The target here is translation initiation factor IF-1 from bacteria, a small protein that helps start protein synthesis on the ribosome; the chain shown may be one domain of it. Target sequence: MAKQDVIEVEAIIVEALPNAMFKARLLENDVVILAHVSGKIRMNYIRILPGDRVTLELSPYDLTRGRITFRHK

The binder is a nanobody, numbered straight along the chain shown rather than by an antibody scheme. Starting binder sequence: QVQLQESGGGLVQAGGSLRLSCAASGTIDSFSVFGWYRQAPGKERELVAGIYNNGGTLYADSVKSRFTISRDNAKNTVYLQMNSLKPEDTAVYYCAATARDRTDTIYWGQGTQVTVSS

Predicted complex (target, then binder):
Amino acid sequence: MAKQDVIEVEAIIVEALPNAMFKARLLENDVVILAHVSGKIRMNYIRILPGDRVTLELSPYDLTRGRITFRHK
Amino acid sequence: QVQLQESGGGLVQAGGSLRLSCAASGTIDSFSVFGWYRQAPGKERELVAGIYNNGGTLYADSVKSRFTISRDNAKNTVYLQMNSLKPEDTAVYYCAATARDRTDTIYWGQGTQVTVSS
């Protein structure tokens, strides 16, 4: 089974929102999108704060939403 | 009601170029992002390129440097310039748009076939 192309982008968290949602600014194009934490982030108790650099997976059906899969130091 | 209509697909030899168009009902300023997607036989639909209302763009790695997404607000149209086409680019290409005031609503076109022969 071939894997789908996944759009991974780097972003900076600019604002924390209710319900573990965040505004994140994409480094490549400065667009701000809505991001939520992945189950992996949640299961490992990784706290996401404004200023953090993260890796997002963009929704294949909504480029205004992404899933946080990794927090960089 | 919002409708998207793709055009510009067809048969082209490998190494050739095509320009796809997506005409939208309403203004492009009423959308936060436009995207081009493609679906090859037996595969899932995948993102090819996106353009946000601030002009920022994204591309799938498989098409970077070969494809260019652009918009013309006066014509309410988004374009995909496809250069250096490969047989692997053969697919139905779909235009999609996300409404600015309804960011959880995505509108899809009907698709246009692109076939790249070797």

Everything below, from the structures to the gains, losses and ties in binding, is a computed estimate and not a measurement.

In the starting model, the nanobody covers a patch made of target strand residues such as Val31, Ile33 and Leu58 and the loop running from Pro60 to Thr64. Binder Val33 (CDR1), Leu47 (framework) and Tyr52 (CDR2) all pack on target Leu63, and Tyr52 also packs on target Val31 and hydrogen-bonds to the backbone of Leu63. Binder Tyr37, Ile106 and Trp108 cover target Pro60 and Tyr61, with Ile106 reaching Asp62 too. The backbone of binder Thr57 hydrogen-bonds to target Asn29. One awkward spot is binder Glu46, which sits near target Asp5, a like charge. Each design below is compared with the best one so far, which I'll call the reference.

The first design carries p.Thr98Gln and p.Thr103Arg, both in CDR3. Thr98 only grazes target Asp62 and Thr64, and Thr103 only grazes Asp62. Variant p.Thr98Gln with p.Thr103Arg is annotated as affinity-enhancing, by prediction, and becomes the reference. Gln98 now packs on target Asp62 and hydrogen-bonds to it and to the backbone of Leu63, while Arg103 has no lasting contact. The longer, polar Gln side chain probably helps, though the two replacements were not separated.

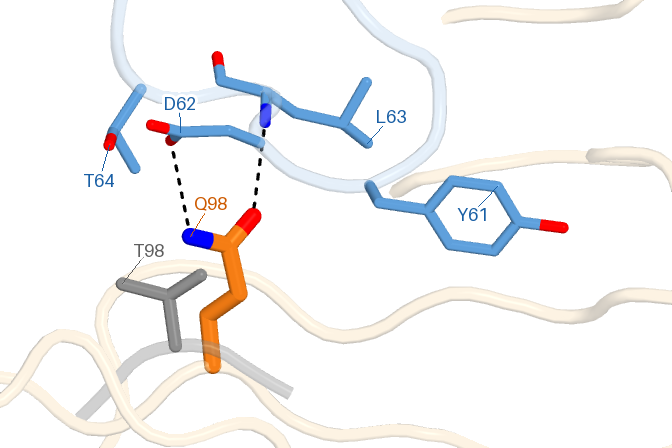
The p.Thr98Gln replacement, with the old side chain in gray, the new one in orange and target Tyr61, Asp62, Leu63 and Thr64 in blue. Dashes in these pictures mark polar contacts in a single prediction; the description keeps to bonds found in a majority of the models.

Next is p.Tyr52His in CDR2, at the tyrosine that packs on target Val31 and Leu63 and hydrogen-bonds to the Leu63 backbone. For the p.Tyr52His variant, the predicted binding affinity declines sharply, so the reference stays. The model finds no placement it trusts, so there are no new contacts to read. Histidine is smaller and more polar than tyrosine, which may suit this greasy patch less well.

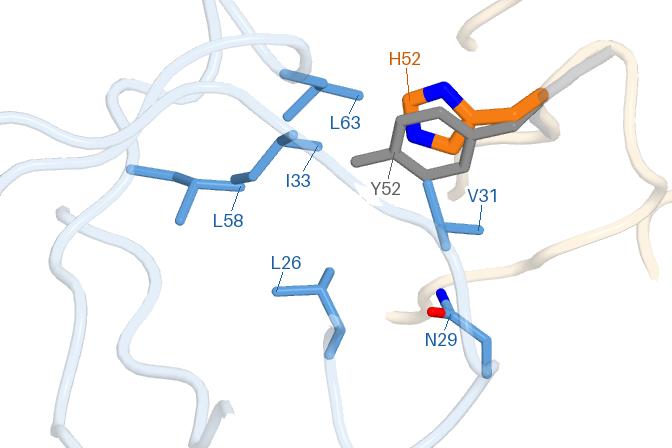
The p.Tyr52His replacement laid onto the earlier design's pose, near target Leu26, Asn29, Val31, Ile33, Leu58 and Leu63.

The binder is then changed by p.Leu58Phe, also in CDR2. Leu58 lightly touches target Val9, Glu28, Leu58 and Leu63. What follows for binding is a predicted impairment, and the reference is kept. Again the modelled pose can't be relied on. Phenylalanine is bulkier than leucine, and the likely problem is that this edge has little room for it.

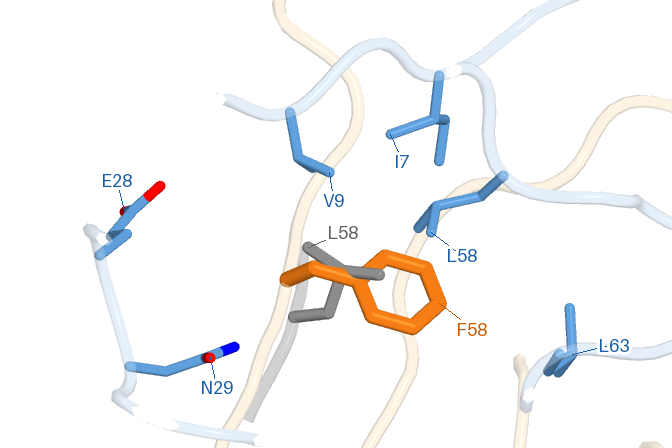
The p.Leu58Phe replacement, with target Ile7, Val9, Glu28, Asn29, Leu58 and Leu63.

In the next design, p.Asn54Gln alters a CDR2 residue that makes only slight contact with target Asp30 and Val31. Variant p.Asn54Gln is annotated as affinity-enhancing in the computation and becomes the new reference. Oddly, Gln54 shows no lasting contact with the target in this model, so the contacts don't explain the gain.

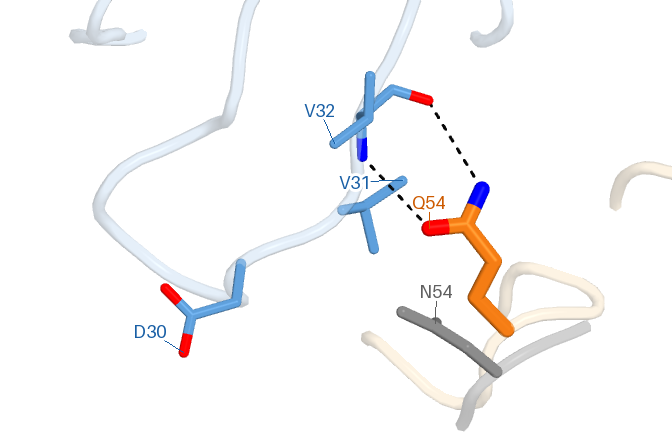
The p.Asn54Gln replacement, with target Asp30, Val31 and Val32.

Two CDR2 replacements come together next: p.Tyr52Leu, at the tyrosine on target Val31 and Leu63, and p.Gln54Asn, which restores the original residue at a position without steady contact. For this p.Tyr52Leu and p.Gln54Asn variant, the binding affinity is predicted to fall steeply, and the reference stands. No dependable pose comes out. Leucine is greasy but has neither the ring nor the hydroxyl of tyrosine, a plausible reason, though Gln54Asn may contribute.

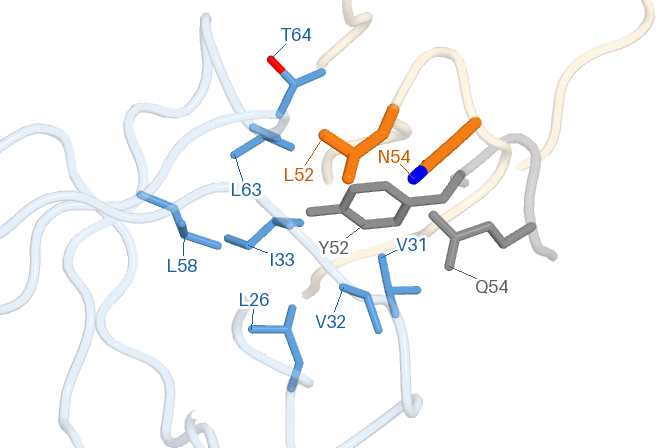
The p.Tyr52Leu and p.Gln54Asn replacements, with target Leu26, Val31, Val32, Ile33, Leu58, Leu63 and Thr64.

The binder is now changed by p.Leu58Asn, where leucine lightly touches target Glu28 and Asn29, and by p.Gln98Thr, where glutamine packs on target Asp62 and hydrogen-bonds to Asp62 and Thr64. What follows for binding is a large predicted impairment, and the reference is unchanged. The model is too uncertain to show what replaces those contacts. Thr98 is shorter than Gln and Asn58 more polar than Leu; either could hurt, and this pair can't say which.

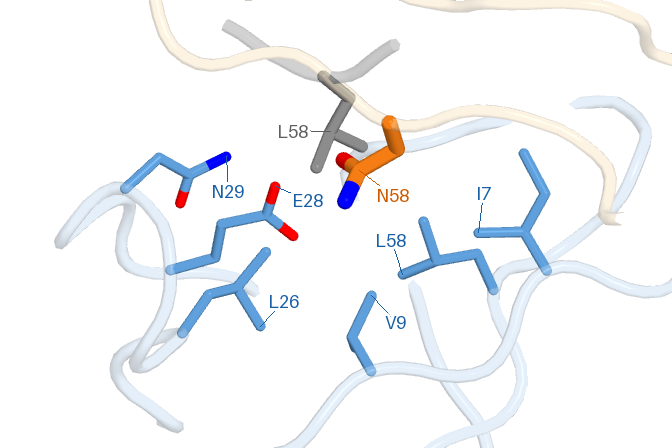
The p.Leu58Asn replacement, with target Ile7, Val9, Leu26, Glu28, Asn29 and Leu58.

The next design combines p.Ser30Arg in CDR1 with p.Arg102Asp and p.Thr105Ile in CDR3. None of the three original residues has a steady contact with the target. Variant p.Ser30Arg, p.Arg102Asp and p.Thr105Ile is annotated as affinity-preserving, again a prediction, and the reference is not replaced. The new side chains don't touch the target either, which fits a flat result. Elsewhere, binder Glu44 gains a salt bridge with target Lys3, while binder Arg103 packs on target Arg65 despite the like charge.

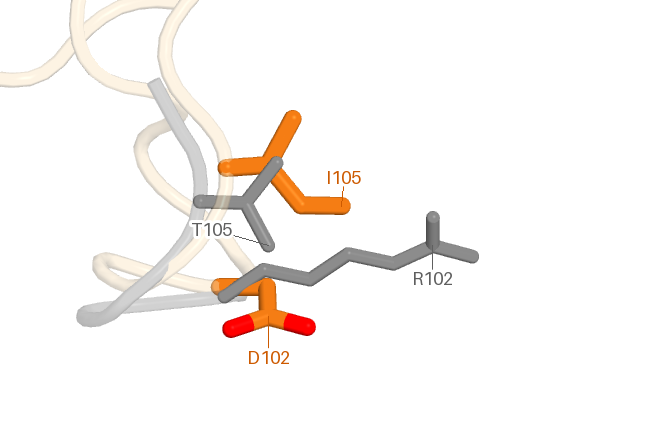
The p.Arg102Asp and p.Thr105Ile replacements, with no target residue close enough to be drawn.

Three CDR2 replacements follow: p.Gly50His, p.Tyr52Arg and p.Gln54Lys. Gly50 just reaches target Leu63, Tyr52 makes its usual contacts with Val31 and Leu63, and Gln54 has none that last. For the variant with all three, the expected binding affinity drops heavily, and the reference remains. The pose is not trustworthy. Bringing the positive charges of Arg and Lys toward a largely hydrophobic patch is a likely cost, but the three effects can't be told apart.

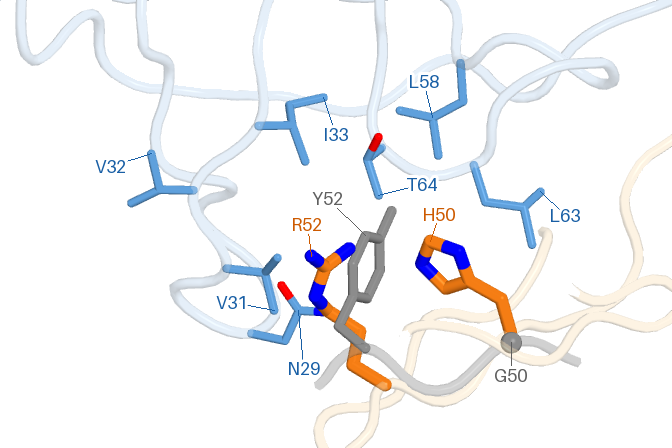
The p.Tyr52Arg and p.Gly50His replacements, with target Asn29, Val31, Val32, Ile33, Leu58, Leu63 and Thr64.

The binder is changed by p.Gly50Leu in CDR2, where glycine just reaches target Leu63, and p.Ile106Met in CDR3, where isoleucine packs on target Tyr61. What follows for binding is a predicted impairment, so the reference holds. Leu50 and Met106 both pack on target Leu63, and binder Leu58 gains Glu28. In exchange, binder Tyr37 and the backbone of Arg45 let go of target Tyr61, and binder Leu47 leaves Leu63. The lost grip on Tyr61 probably outweighs the added grease.

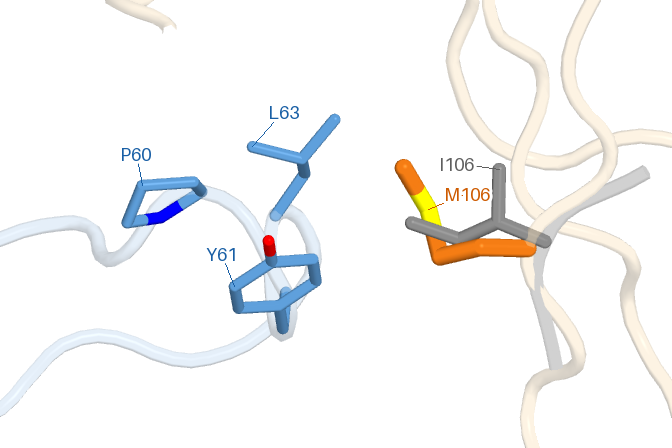
The p.Ile106Met replacement, with target Pro60, Tyr61 and Leu63.

Now p.Val33Phe in CDR1, at a valine packed on target Leu63, is paired with p.Arg103Asn in CDR3, at an arginine without steady contact. Variant p.Val33Phe with p.Arg103Asn is annotated as strongly affinity-lowering, on prediction, and the reference carries on. There is no reliable pose to inspect. Phenylalanine is much larger than valine, so crowding at Leu63 is a reasonable guess, not an isolated result.

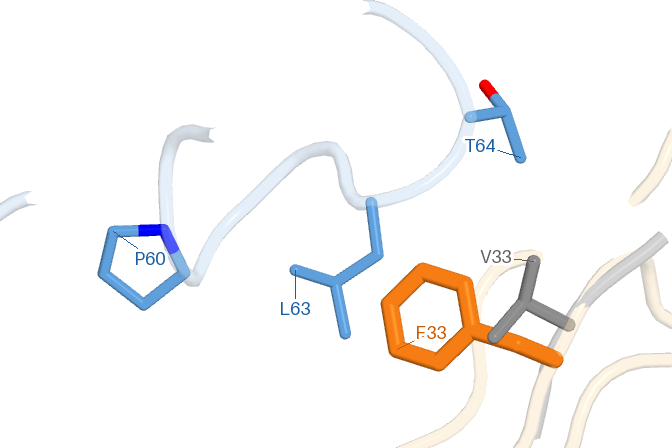
The p.Val33Phe replacement, with target Pro60, Leu63 and Thr64.

The next design has p.Gly50His, at the glycine near target Leu63, and p.Gln98Gly, at the glutamine bonded to target Asp62 and Thr64. For the p.Gly50His and p.Gln98Gly variant, the binding affinity is modelled as much weaker, and the reference stays. His50 does pack on target Leu63, but Gly98 only skims Leu63 and Thr64, and the whole binder shifts. Binder Tyr37 loses its hydrogen bond to the Pro60 backbone and its packing on Tyr61. Glycine has no side chain to hold Asp62, which likely matters, though His50 may share the blame.

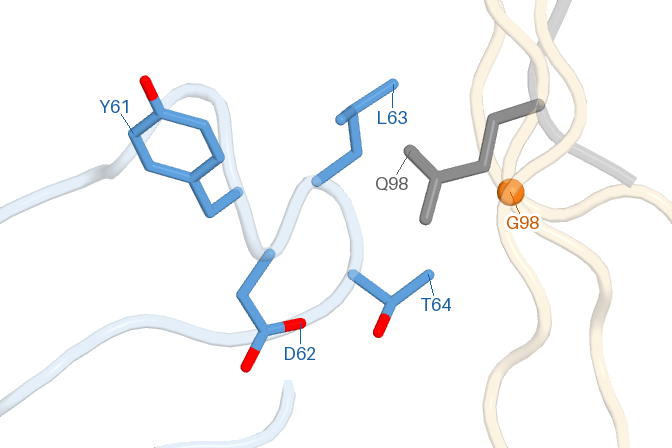
The p.Gln98Gly replacement, with target Tyr61, Asp62, Leu63 and Thr64.

The binder is then changed by p.Ser32Phe in CDR1, where serine barely meets target Thr64, and p.Arg103Ser in CDR3, where arginine has no steady contact. What follows for binding is a predicted enhancement, and this design becomes the reference. Phe32 packs on target Ile33 and Thr64, while Ser103 touches nothing. Binder Gln98 trades its hydrogen bond to Thr64 for packing there, and binder Asp104 forms a salt bridge with target Arg65. The large aromatic side chain over Ile33 is the likeliest help, but the pair was not split.

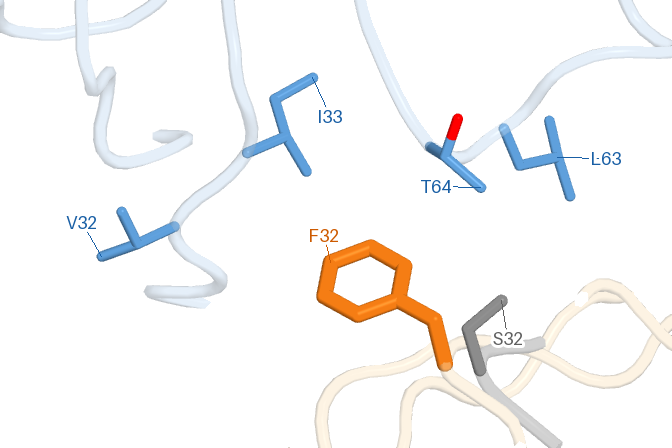
The p.Ser32Phe replacement, with target Val32, Ile33, Leu63 and Thr64.

Three CDR3 replacements come next: p.Arg100Leu, p.Asp104Ala and p.Thr105Ile. Arg100 lightly touches target Thr64, Asp104 holds the salt bridge with target Arg65, and Thr105 contacts nothing. Variant p.Arg100Leu, p.Asp104Ala and p.Thr105Ile is annotated as affinity-enhancing, as a prediction, and is carried forward as the reference. Leu100 packs on target Thr64, while Ala104 and Ile105 make no steady contact. The new hydrophobic packing may more than repay the lost salt bridge, but no single replacement can claim the gain.

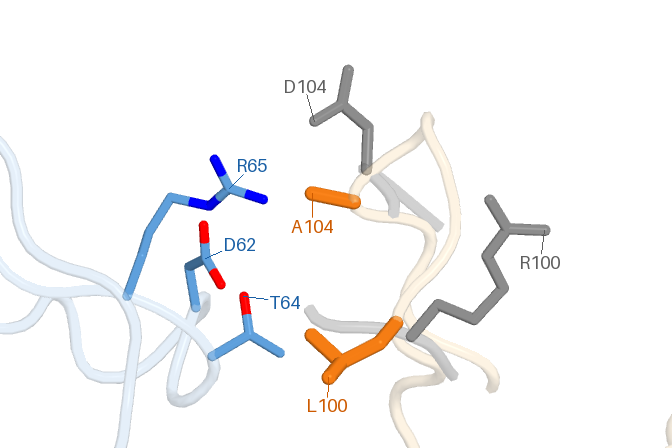
The p.Arg100Leu and p.Asp104Ala replacements, with target Asp62, Thr64 and Arg65.

The following design joins p.Thr57Ser in CDR2, where the threonine backbone hydrogen-bonds to target Asn29, with p.Gln98Asn in CDR3, where glutamine holds target Asp62 and the Leu63 backbone and packs on Thr64. For the p.Thr57Ser and p.Gln98Asn variant, the computed binding affinity declines sharply, and the reference is kept. Ser57 retains the backbone bond to Asn29. Asn98 instead hydrogen-bonds to the backbone of Tyr61, and binder Leu100 comes off Thr64. Asparagine is shorter than glutamine, which probably explains the lost hold on Asp62.

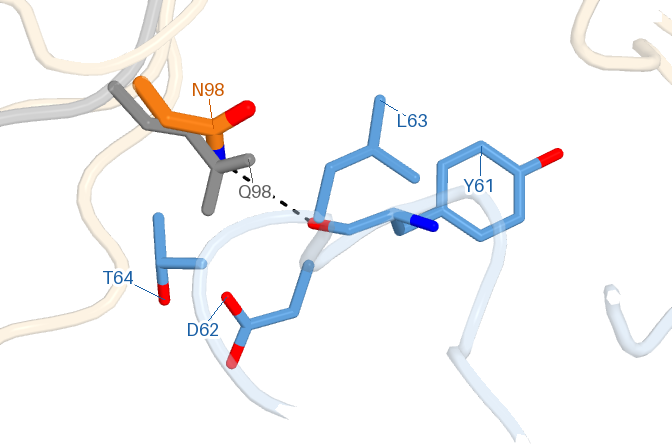
The p.Gln98Asn replacement, with target Tyr61, Asp62, Leu63 and Thr64.

The binder is changed by p.Phe32Tyr, p.Tyr52Asn and p.Leu100Arg together. Phe32 packs on target Ile33 and Thr64, Tyr52 now on Val31, Ile33 and Leu63, and Leu100 on Thr64. What follows for binding is a severe predicted impairment, and the reference doesn't move. No pose is secure enough to interpret. All three side chains become more polar where the old ones pack, a likely cause that can't be divided among them.

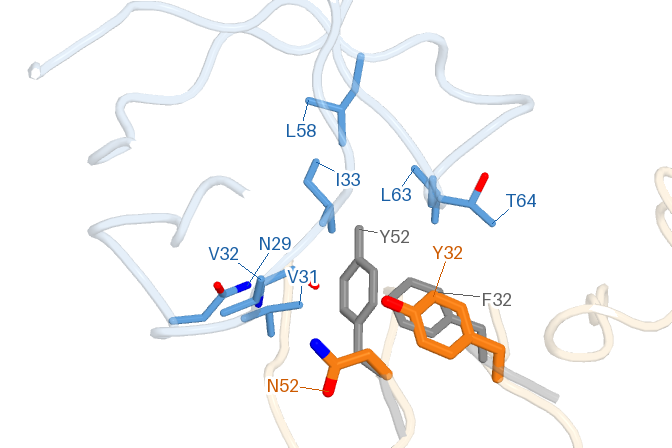
The p.Phe32Tyr and p.Tyr52Asn replacements laid onto the earlier design's pose, near target Asn29, Val31, Val32, Ile33, Leu58, Leu63 and Thr64.

Then p.Tyr52Gly comes alone, at the tyrosine packed on target Val31, Ile33 and Leu63 and bonded to the Leu63 backbone. Variant p.Tyr52Gly is annotated as strongly affinity-lowering, by prediction, and the reference is retained. The model can't place it with confidence. Glycine has no side chain to fill the space, which is probably reason enough.

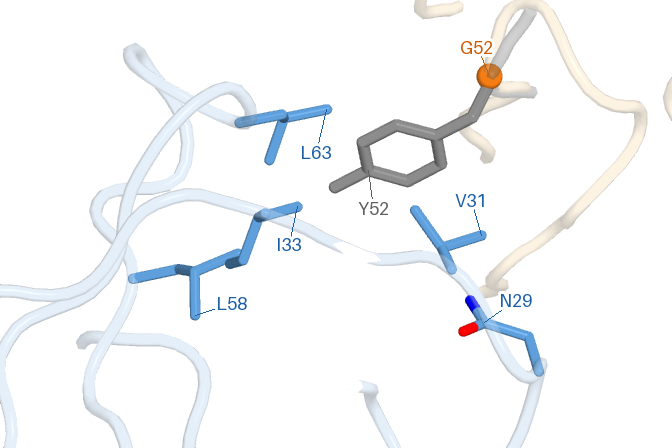
The p.Tyr52Gly replacement laid onto the earlier design's pose, near target Asn29, Val31, Ile33, Leu58 and Leu63.

The next pair is p.Tyr52Leu and p.Gln54His. Tyr52 has the contacts just described, and in the current reference Gln54 packs on target Val31 and hydrogen-bonds to the Val32 backbone. For the p.Tyr52Leu and p.Gln54His variant, the binding affinity is expected to drop a great deal, leaving the reference in place. The pose is unclear. Leucine keeps the greasy character but not the aromatic ring or the polar group, and His54 may add to the loss.

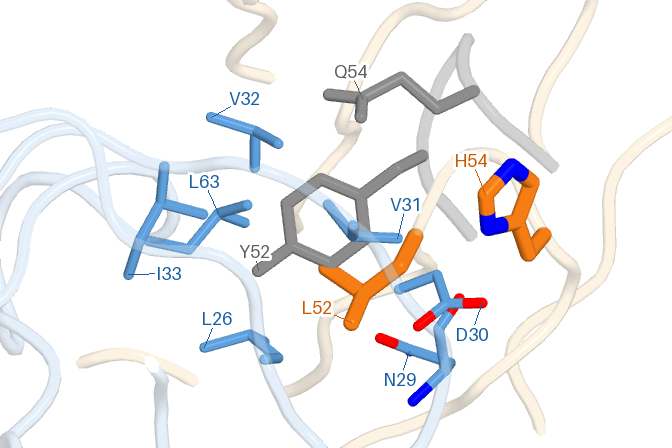
The p.Tyr52Leu and p.Gln54His replacements, with target Leu26, Asn29, Asp30, Val31, Val32, Ile33 and Leu63.

The binder is changed by p.Tyr52Lys and p.Gln54Leu, at the same two contact residues. What follows for binding is, by prediction, another large impairment, and the reference survives. Nothing firm can be said about new contacts. Lysine puts a charge where an aromatic ring packed, and Leu54 can't form a side-chain hydrogen bond to Val32; either may contribute.

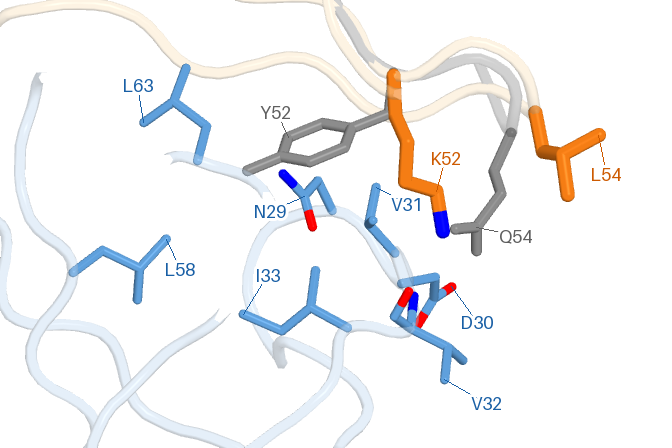
The p.Tyr52Lys and p.Gln54Leu replacements laid onto the earlier design's pose, near target Asn29, Asp30, Val31, Val32, Ile33, Leu58 and Leu63.

One more design pairs p.Tyr52Leu with p.Thr57Trp, at the threonine whose backbone bonds to target Asn29. Variant p.Tyr52Leu with p.Thr57Trp is annotated as strongly affinity-lowering, again only in the model, and the reference is untouched. The predicted placement is too doubtful to read. The loss of the tyrosine ring and the great bulk of tryptophan are both possible causes.

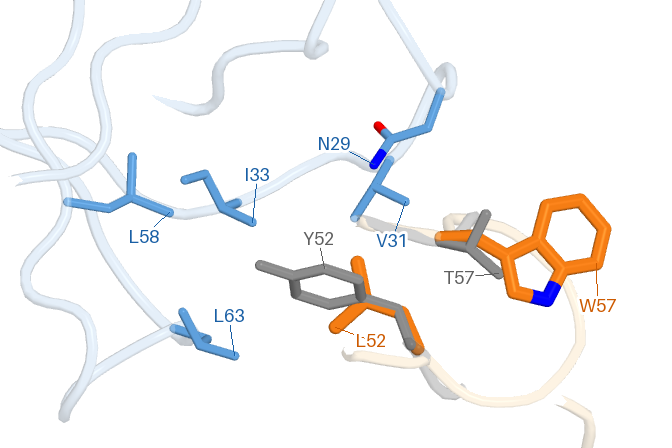
The p.Tyr52Leu and p.Thr57Trp replacements laid onto the earlier design's pose, near target Asn29, Val31, Ile33, Leu58 and Leu63.

That leaves the design with p.Arg100Leu, p.Asp104Ala and p.Thr105Ile as the best overall, built on the earlier Phe32, Gln54, Gln98 and Ser103. It is predicted to bind far better than the starting design, with a confident modelled interface. Final binder sequence: QVQLQESGGGLVQAGGSLRLSCAASGTIDSFFVFGWYRQAPGKERELVAGIYNQGGTLYADSVKSRFTISRDNAKNTVYLQMNSLKPEDTAVYYCAAQALDRSAIIYWGQGTQVTVSS

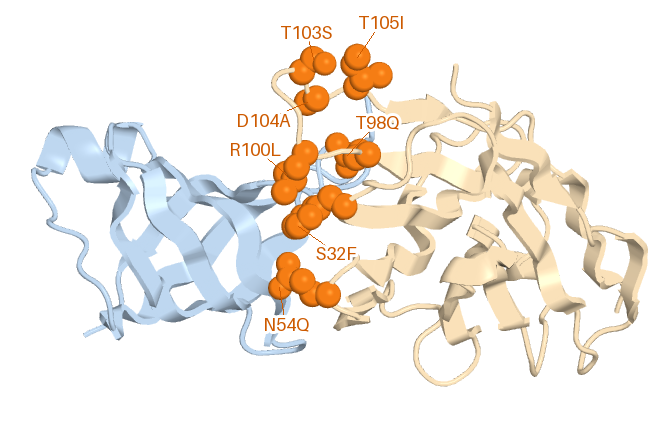
The whole final complex, with the target in pale blue, the binder in pale orange and the side chains that differ from the start as orange spheres.

So what does this target want? The predictions favor a tyrosine at binder position 52 above all: His and Gly fail there on their own, and Leu, Arg, Asn and Lys fail in combinations. It needs both an aromatic face for target Val31, Ile33 and Leu63 and a polar group for the Leu63 backbone. Position 98 favors Gln, long enough to hold target Asp62; Thr, Gly and Asn all come out behind, though always with a second replacement. Position 54 also favors Gln, since Asn54Gln helps alone.

Around these, the predictions favor hydrophobic side chains: Phe at 32 and Leu at 100 for target Thr64, with Phe32 also covering Ile33, though both arrived in company. Keep Val33 and Leu58 at their present size, as Phe does badly at each, less certainly at 33. Ile106, with Tyr37 and Trp108, covers target Tyr61, and the one design that altered Ile106 slackened that grip. Gly50 is best left small, though its replacements were never tested alone. Avoid charge or extra polarity against the Val31, Ile33 and Leu63 patch, and don't count on a salt bridge to target Arg65, since the best design does without it.